Client: The target is an HPr domain-containing protein from Bacillales, with this sequence: MKSTFITIQYDGFPVVFAKRLTDLAASFHSEDIRIIWESKNIISDAKSILGIMALEVAKGTVLKLTVEGPQEEEAERSLAALFIIQDF

The starting nanobody is: QVQLQESGGGLVQAGGSLRLSCAASGNISSFDAYGWYRQAPGKERELVAGIFSDGRTIYADSVKGRFTISRDNAKNTVYLQMNSLKPEDTAVYYCAVARGGAIFNRGAPAYWGQGTQVTVSS

Folding the sequences together gives this model.
């Protein structure tokens, strides 16, 4: 299992970003990919756009990304890279 | 059906520049992202640069500051301007399209071009 922390740069996930995130996560068919808001004890499936939008994050929210599966290193790297382009 | 046509590859001296083009035809309305991948002999394809429909770009660390991706939405064309070329940039360069963030997954692009060879001599 690979995990990393991500700091959110916007209030709420933009719908376009959420779609890009779920498209990427879904492309890793054999991986279990979760976004975890530890302070609120909320776990969301990164492949579910409804689950992502329901998080209702704010700028400065710290989330934990976890990836488990055969391609967990590639998936974690790819997903982390997507979050970086969110940072203007 | 989508077809991607690369052009602009070739032989160039180290320190030189090339500009690659990728013209897309067919129904690309469901694909948010273009990418340039490259593959050196004996290596896996790697994402070099990507661009989304809203203009956001990404770059591999090895090309940041030297390569610039751009798109002309009216022409359905994406470009890769490659400056300060190094022998390590020698590879076949592929244009790809994907759904959104799937452009980051080398196994996920829905369509690939045929590739264009870039050779950088010392």
């Amino acid at each position: 299992m690979k995990s990393t922390f991500i700091t959110i740069q916007y209030d709420g996930f933009p719908v376009v970003f959420a779609k890009r995130l779920t498209d990427l996560a879904a492309s890793f068919h054999s991986e279990d990919i979760r976004i975890i808001w530890e302070s609120k004890n909320i776990i969301s499936d990164a492949k579910s756009i409804l689950g992502i939008m329901a998080l209702e994050v704010a700028k400065g929210t710290v989330l934990k990304l976890t990836v488990e599966g055969p391609q967990e290193e590639e998936a974690e790297r790819s997903l982390a890279a997507l979050f970086i382009i969110q940072d203007f | 059906q989508v077809q991607l046509q690369e052009s602009g590859g070739g032989l160039v001296q180290a320190g030189g520049s090339l500009r690659l083009s990728c013209a897309a035809s067919g129904n690309i309305s469901s694909f948010d992202a273009y990418g340039w991948y490259r593959q050196a002999p004996g290596k896996e394809r790697e994402l070099v640069a990507g661009i989304f429909s809203d203009g956001r770009t990404i770059y591999a660390d090895s090309v940041k500051g030297r390569f610039t991706i751009s798109r002309d939405n009216a022409k359905n064309t994406v470009y890769l301007q490659m400056n300060s070329l190094k022998p390590e940039d020698t590879a076949v360069y592929y244009c790809a399209v994907a759904r959104g963030g799937a452009i980051f997954n080398r196994g996920a692009p829905a369509y690939w071009g045929q590739g264009t060879q870039v050779t950088v001599s010392s």

Consultant: All the structures and binding effects discussed here are computed, and none has been measured.

Client: Is a mutant with T57R, I58F and R99S, numbered sequentially along the nanobody, predicted to hurt or help binding?

Consultant: It is predicted to help, and becomes the working design. In CDR3, the binder's Arg99 lies against the target's Asp23 but near the like-charged Lys19. Ser99 avoids that pairing and hydrogen-bonds to Asp23. In CDR2, Phe58 rests on the target's Ile85 as Ile58 does, while Arg57 has no lasting contact where Thr57 grazes Ile85. The binder's Arg56 also leaves the target's Phe88. With three substitutions together, none can be credited alone.

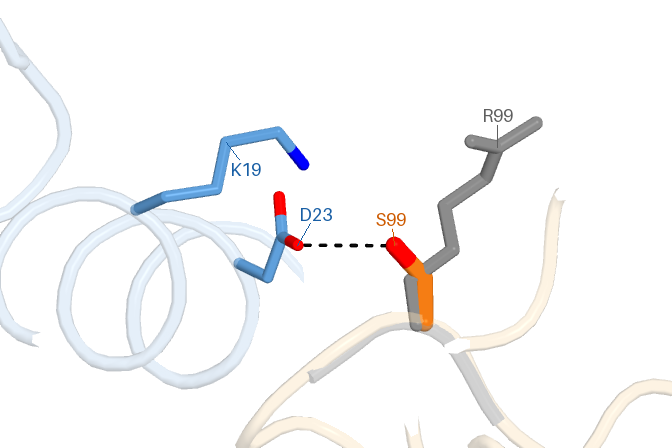
R99S beside the target's Lys19 and Asp23, with the old side chain gray, the new one orange and target residues blue. The close-ups each come from a single predicted structure, whose polar contacts are dashed; the text goes by what most predictions agree on, which may be fewer bonds.

Client: True or false: adding F52I, G101F and F104L would boost predicted affinity.

Consultant: False; it falls sharply, and no reliable complex emerges. In the working design, Phe52 in CDR2 lies against the target's Arg20 and Ile85. In CDR3, Gly101 makes a backbone-to-backbone hydrogen bond with Arg20. Phe104 covers the target's Leu24, Ser78, Ala81, Leu82 and Ile85, with a backbone hydrogen bond to Ser78. A ring at 101 may crowd the interface, but any of the three could be responsible.

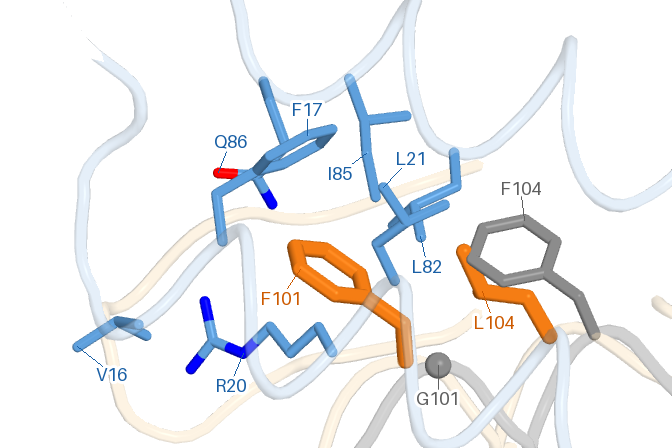
F104L and G101F overlaid on the earlier pose, near the target's Arg20, Leu82 and Ile85.

Client: Choose one label for the predicted effect of D54Q, F58Y and N105W: beneficial, detrimental or neutral.

Consultant: Detrimental, strongly so, with no dependable binding mode. The binder's Asp54 in CDR2 forms a salt bridge with the target's Arg20, which neutral glutamine cannot do. Asn105 in CDR3 hydrogen-bonds to the target's Ser27, including its backbone, and leans on Phe28; tryptophan is much bulkier. Tyr58 adds a hydroxyl to the ring beside the target's Ile85. Their effects cannot be separated.

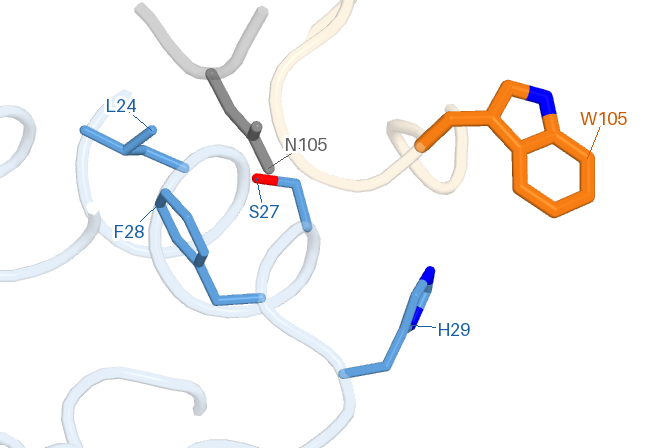
N105W overlaid on the earlier pose, with the target's Leu24, Ser27, Phe28 and His29.

Client: Does N105Y alone hurt or help in the predictions?

Consultant: It hurts badly, leaving the binder's placement uncertain. An aromatic partner for the target's Phe28 might seem attractive, but asparagine's short amide can both donate and accept hydrogen bonds close to Ser27. Tyrosine probably cannot reproduce that fit.

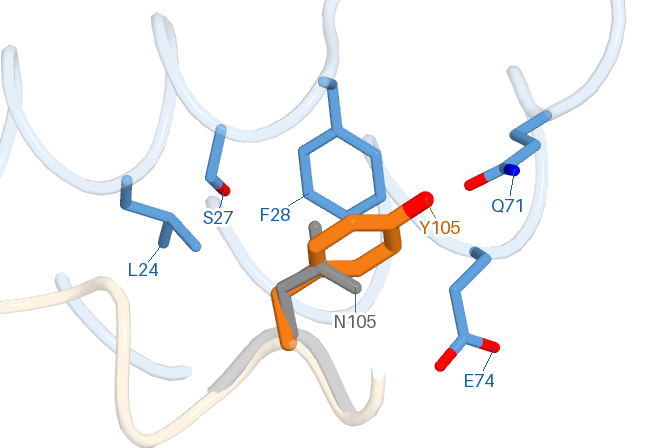
N105Y overlaid on the earlier pose, near the target's Ser27, Phe28 and Glu74.

Client: True or false: S53D, S99N and G101D would raise predicted affinity.

Consultant: False; it drops steeply, and the model settles on no trustworthy pose. The binder's Ser53 in CDR2 only brushes the target's Arg20, Ser99 bonds to Asp23, and Gly101 bonds to the Arg20 backbone. Extra acids might seem to suit an arginine, but Asp101 may lack room, and Asn99 may not match serine's geometry. The cause remains open.

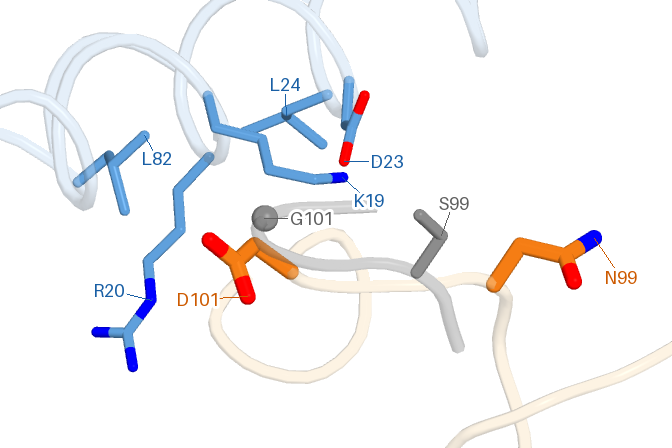
G101D and S99N, with the target's Lys19, Arg20, Asp23, Leu24 and Leu82.

Client: Which label fits the prediction for F52L, G101N and A102L?

Consultant: Detrimental, by a wide margin, with no convincing complex. Leu52 removes the binder's flat ring from the target's Arg20 and Ile85. The other substitutions enlarge neighboring CDR3 residues: Gly101 at Arg20, and Ala102, which lightly touches the target's Asp23, Leu24 and Ser27. That stretch may lie too close to the helix to accept more bulk.

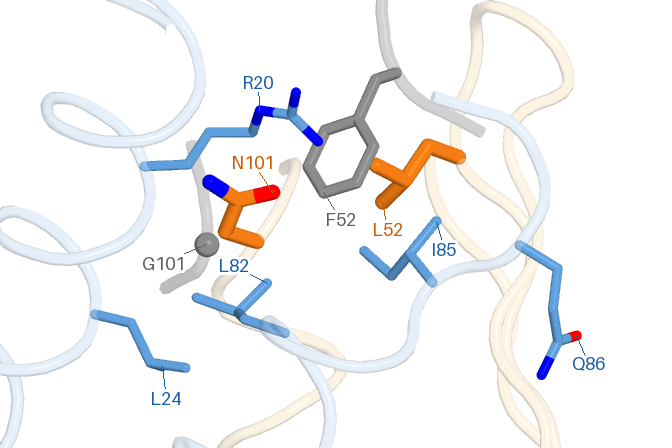
G101N and F52L, near the target's Arg20, Leu24 and Ile85.

Client: Would G101K by itself be expected to hurt or help?

Consultant: To hurt severely; no credible pose remains. This isolates the binder's Gly101. Its hydrogen bond to the target's Arg20 probably depends on a close approach or a loop shape that glycine allows. Lysine's charge may add repulsion, but size or backbone shape would also fit the mutants containing phenylalanine, aspartate or asparagine here.

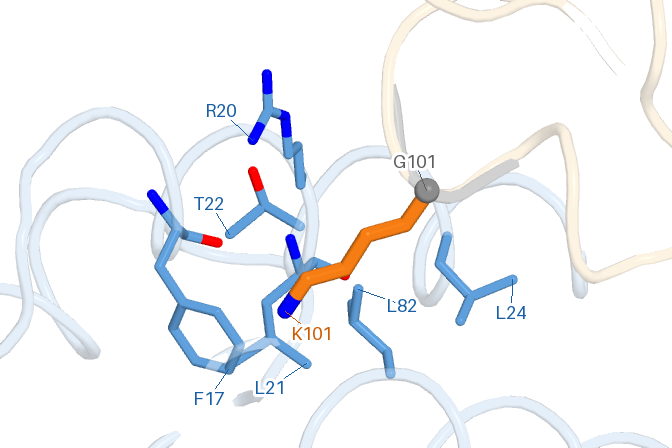
G101K overlaid on the earlier pose, among target residues including Arg20, Leu21 and Leu24.

Client: True or false: F52Y, F58Y and F104M would strengthen predicted binding.

Consultant: False; it weakens greatly. The binder's Tyr52 keeps the target's Arg20 but loses Ile85. Tyr58 also leaves Ile85 and merely grazes Gln86. Met104 retains only Leu24 and Ala81 from phenylalanine's patch on the target. The binder's Asp32 in CDR1 loses its salt bridge to Arg20, and Gly101 loses its hydrogen bond. These conservative substitutions together seem to loosen both the nonpolar and polar contacts.

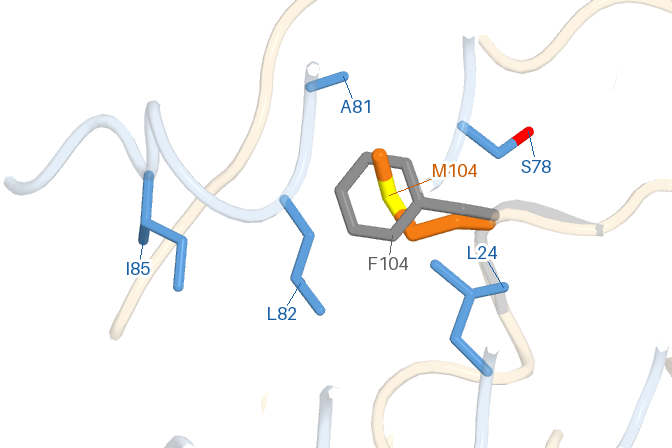
F104M, with the target's Leu24, Ser78, Ala81, Leu82 and Ile85.

Client: Is S99L predicted to be beneficial, detrimental or neutral?

Consultant: Heavily detrimental, and the complex becomes uncertain. Leucine cannot replace the hydrogen bond from the binder's Ser99 to the target's Asp23. A branched, wholly nonpolar side chain probably fits poorly beside the charged Asp23 and Lys19.

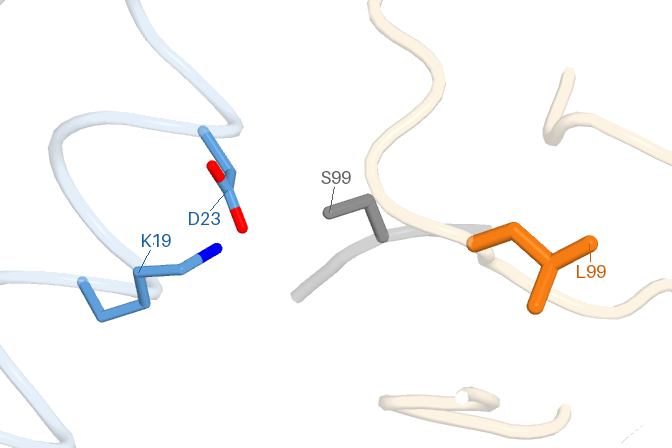
S99L overlaid on the earlier pose, beside the target's Lys19 and Asp23.

Client: Does restoring arginine with S99R hurt or help predicted binding?

Consultant: Neither; it stays about level, and the working design keeps Ser99. Arg99 makes only glancing contact with the target's Asp23, so serine's hydrogen bond appears dispensable. Arginine's flexible, charged side chain may suit these polar surroundings better than leucine does. This also suggests that the first mutant's gain owes more to T57R, I58F or both than to R99S.

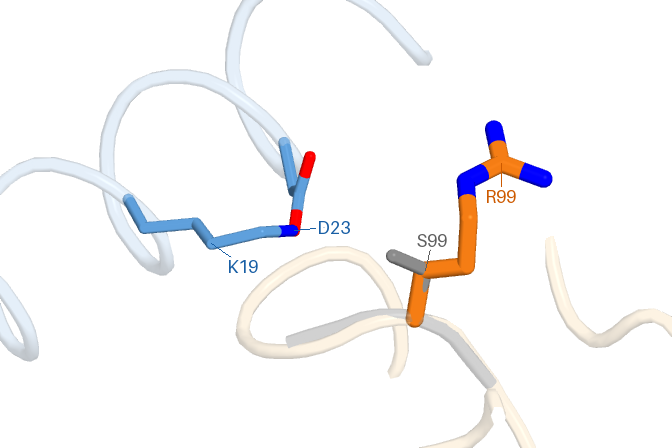
S99R beside the target's Lys19 and Asp23.

Client: True or false: D32E, G101F and N105G would improve predicted affinity.

Consultant: False; it declines sharply, with no well-defined pose. Glu32 keeps the binder's negative charge but lengthens the side chain that pairs with the target's Arg20. Gly105 removes the amide at Ser27, and Phe101 replaces the glycine next to Arg20. Since other changes accompany it, this says little about glutamate alone.

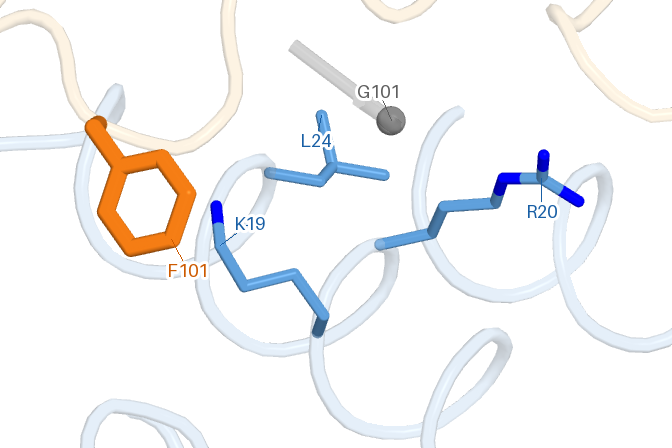
G101F overlaid on the earlier pose, with the target's Lys19, Arg20 and Leu24.

Client: How would you label the prediction for A102I, F104M and N105S?

Consultant: Very detrimental; the binder finds no reliable position. Ile102 adds a branched side chain where alanine just reaches the target's helix. Met104 swaps a rigid ring for a flexible chain over the target's Leu24 and Leu82. Ser105 remains polar but may be too short to reproduce asparagine's bonds to Ser27. No single culprit can be named.

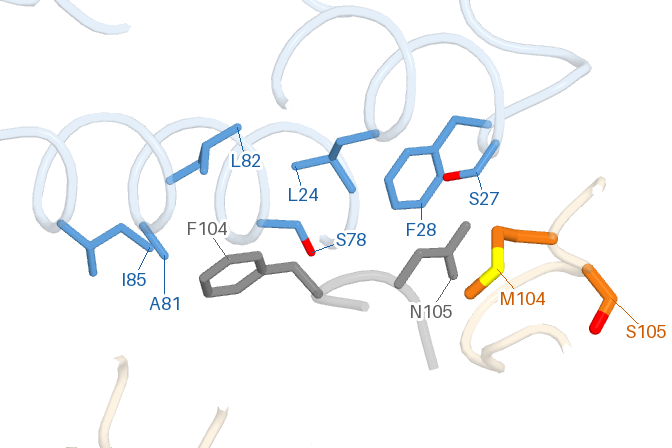
F104M and N105S overlaid on the earlier pose, near the target's Leu24, Ser27, Phe28 and Leu82.

Client: Are F58L, G101F and R106S predicted to hurt or help?

Consultant: To hurt considerably, with no dependable complex. The binder's Arg106 in CDR3 forms a salt bridge with the target's Glu74, although it also sits near the like-charged Arg77. Serine removes both interactions, and Leu58 shrinks the side chain on the target's Ile85. Replacing Gly101 could be enough to explain the loss, so the other two remain unresolved.

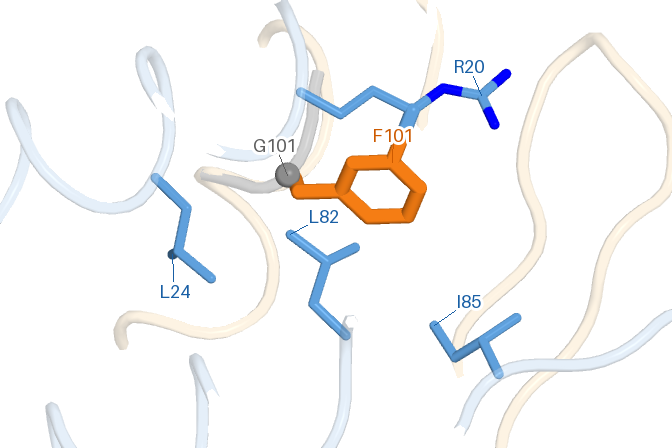
G101F, with the target's Arg20, Leu24, Leu82 and Ile85.

Client: True or false: D32N, A102N and F104Y would boost predicted affinity.

Consultant: False; it goes far down, and the binder is modelled in a different pose. Asn32 gives up aspartate's salt bridge with the target's Arg20, instead resting against the target's Ala54 and hydrogen-bonding to its backbone and to Glu56. Asn102 skims the target's Ile43, and Tyr104 has no persistent contact. Losing a charge while making nonpolar residues more polar may undermine the original fit.

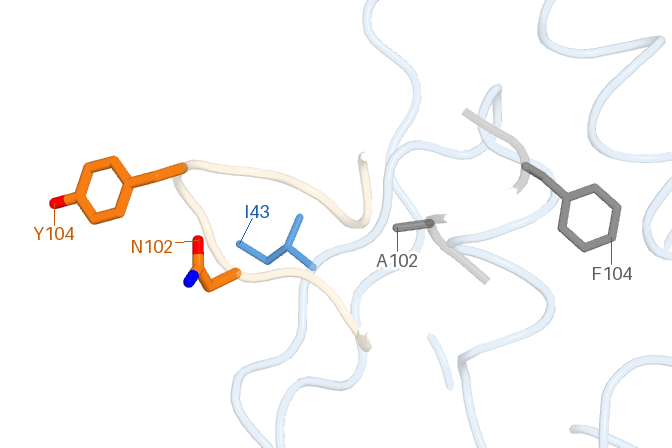
F104Y and A102N near the target's Ile43, with the earlier binder overlaid on the new pose.

Client: Choose a label for the predicted effect of F104L alone.

Consultant: Beneficial, and it becomes the working design. The binder's Leu104 keeps the target's Leu24, Leu82 and Ile85, while giving up Ala81 and Ser78, including the backbone hydrogen bond. Fewer contacts do not explain a gain, though leucine may nestle more comfortably among those aliphatic side chains. The earlier loss with F52I, G101F and F104L now points toward the first two substitutions.

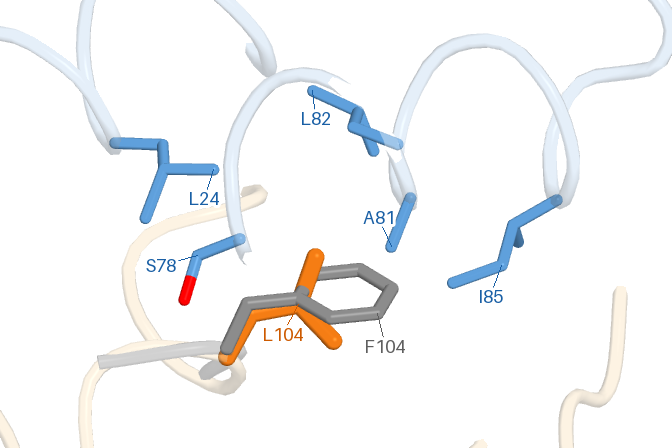
F104L, with the target's Leu24, Ser78, Ala81, Leu82 and Ile85.

Client: Would D54H, S99Y and L104Y be expected to hurt or help?

Consultant: To hurt greatly, leaving no convincing pose. His54 removes an acid paired with the target's Arg20. Tyr99 puts a large ring where serine bonds to the target's Asp23, and Tyr104 brings bulk and a hydroxyl to leucine's nonpolar patch. Each could contribute.

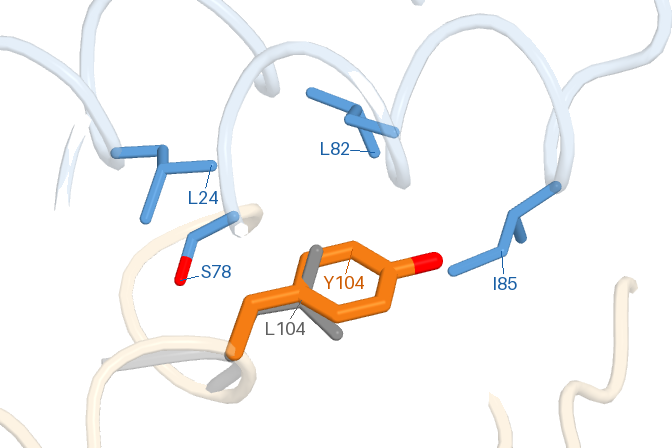
L104Y overlaid on the earlier pose, with the target's Leu24, Ser78, Leu82 and Ile85.

Client: Which design is best overall?

Consultant: The one carrying T57R, I58F, R99S and F104L. It is predicted to bind far better than the starting nanobody, with a confidently modelled interface. Its sequence is: QVQLQESGGGLVQAGGSLRLSCAASGNISSFDAYGWYRQAPGKERELVAGIFSDGRRFYADSVKGRFTISRDNAKNTVYLQMNSLKPEDTAVYYCAVASGGAILNRGAPAYWGQGTQVTVSS

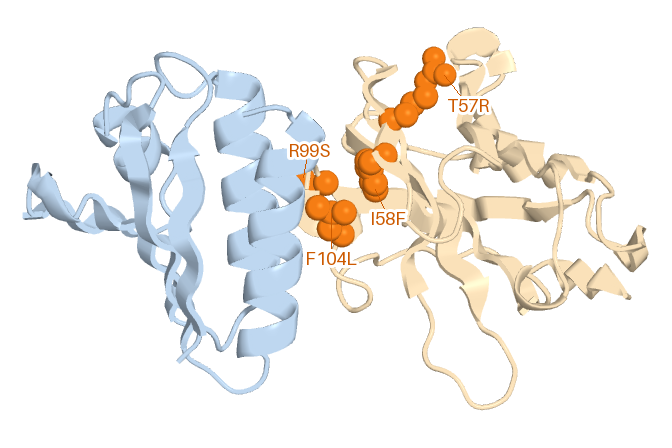
The whole final complex, with the target pale blue, the binder pale orange and side chains that differ from the start as orange spheres.

Client: What does this target want from a binder?

Consultant: The predictions favor surrounding the target's Arg20 with the binder's acidic Asp32 and Asp54, the ring of Phe52 and the backbone of Gly101. They also favor nonpolar cover for the target's Leu24, Leu82 and Ile85. Leucine does better than phenylalanine at binder position 104, and Phe58 adds contact with Ile85.

Polar contacts complete the modelled interface. The binder's Asn105 bonds to Ser27 and rests on Phe28, Arg106 pairs with Glu74, and Arg56 pairs with Asp87 while lying against Ile85 and Gln86. Position 99, by the target's Asp23, accepts serine or arginine.

The clearest things to avoid are lysine at 101, tyrosine at 105 and leucine at 99, each strongly unfavorable alone. Combined mutants also suggest, less firmly, keeping glycine at 101 and a small residue at 102, preserving both acids and Phe52, and avoiding tyrosine at 58 and tyrosine or methionine at 104.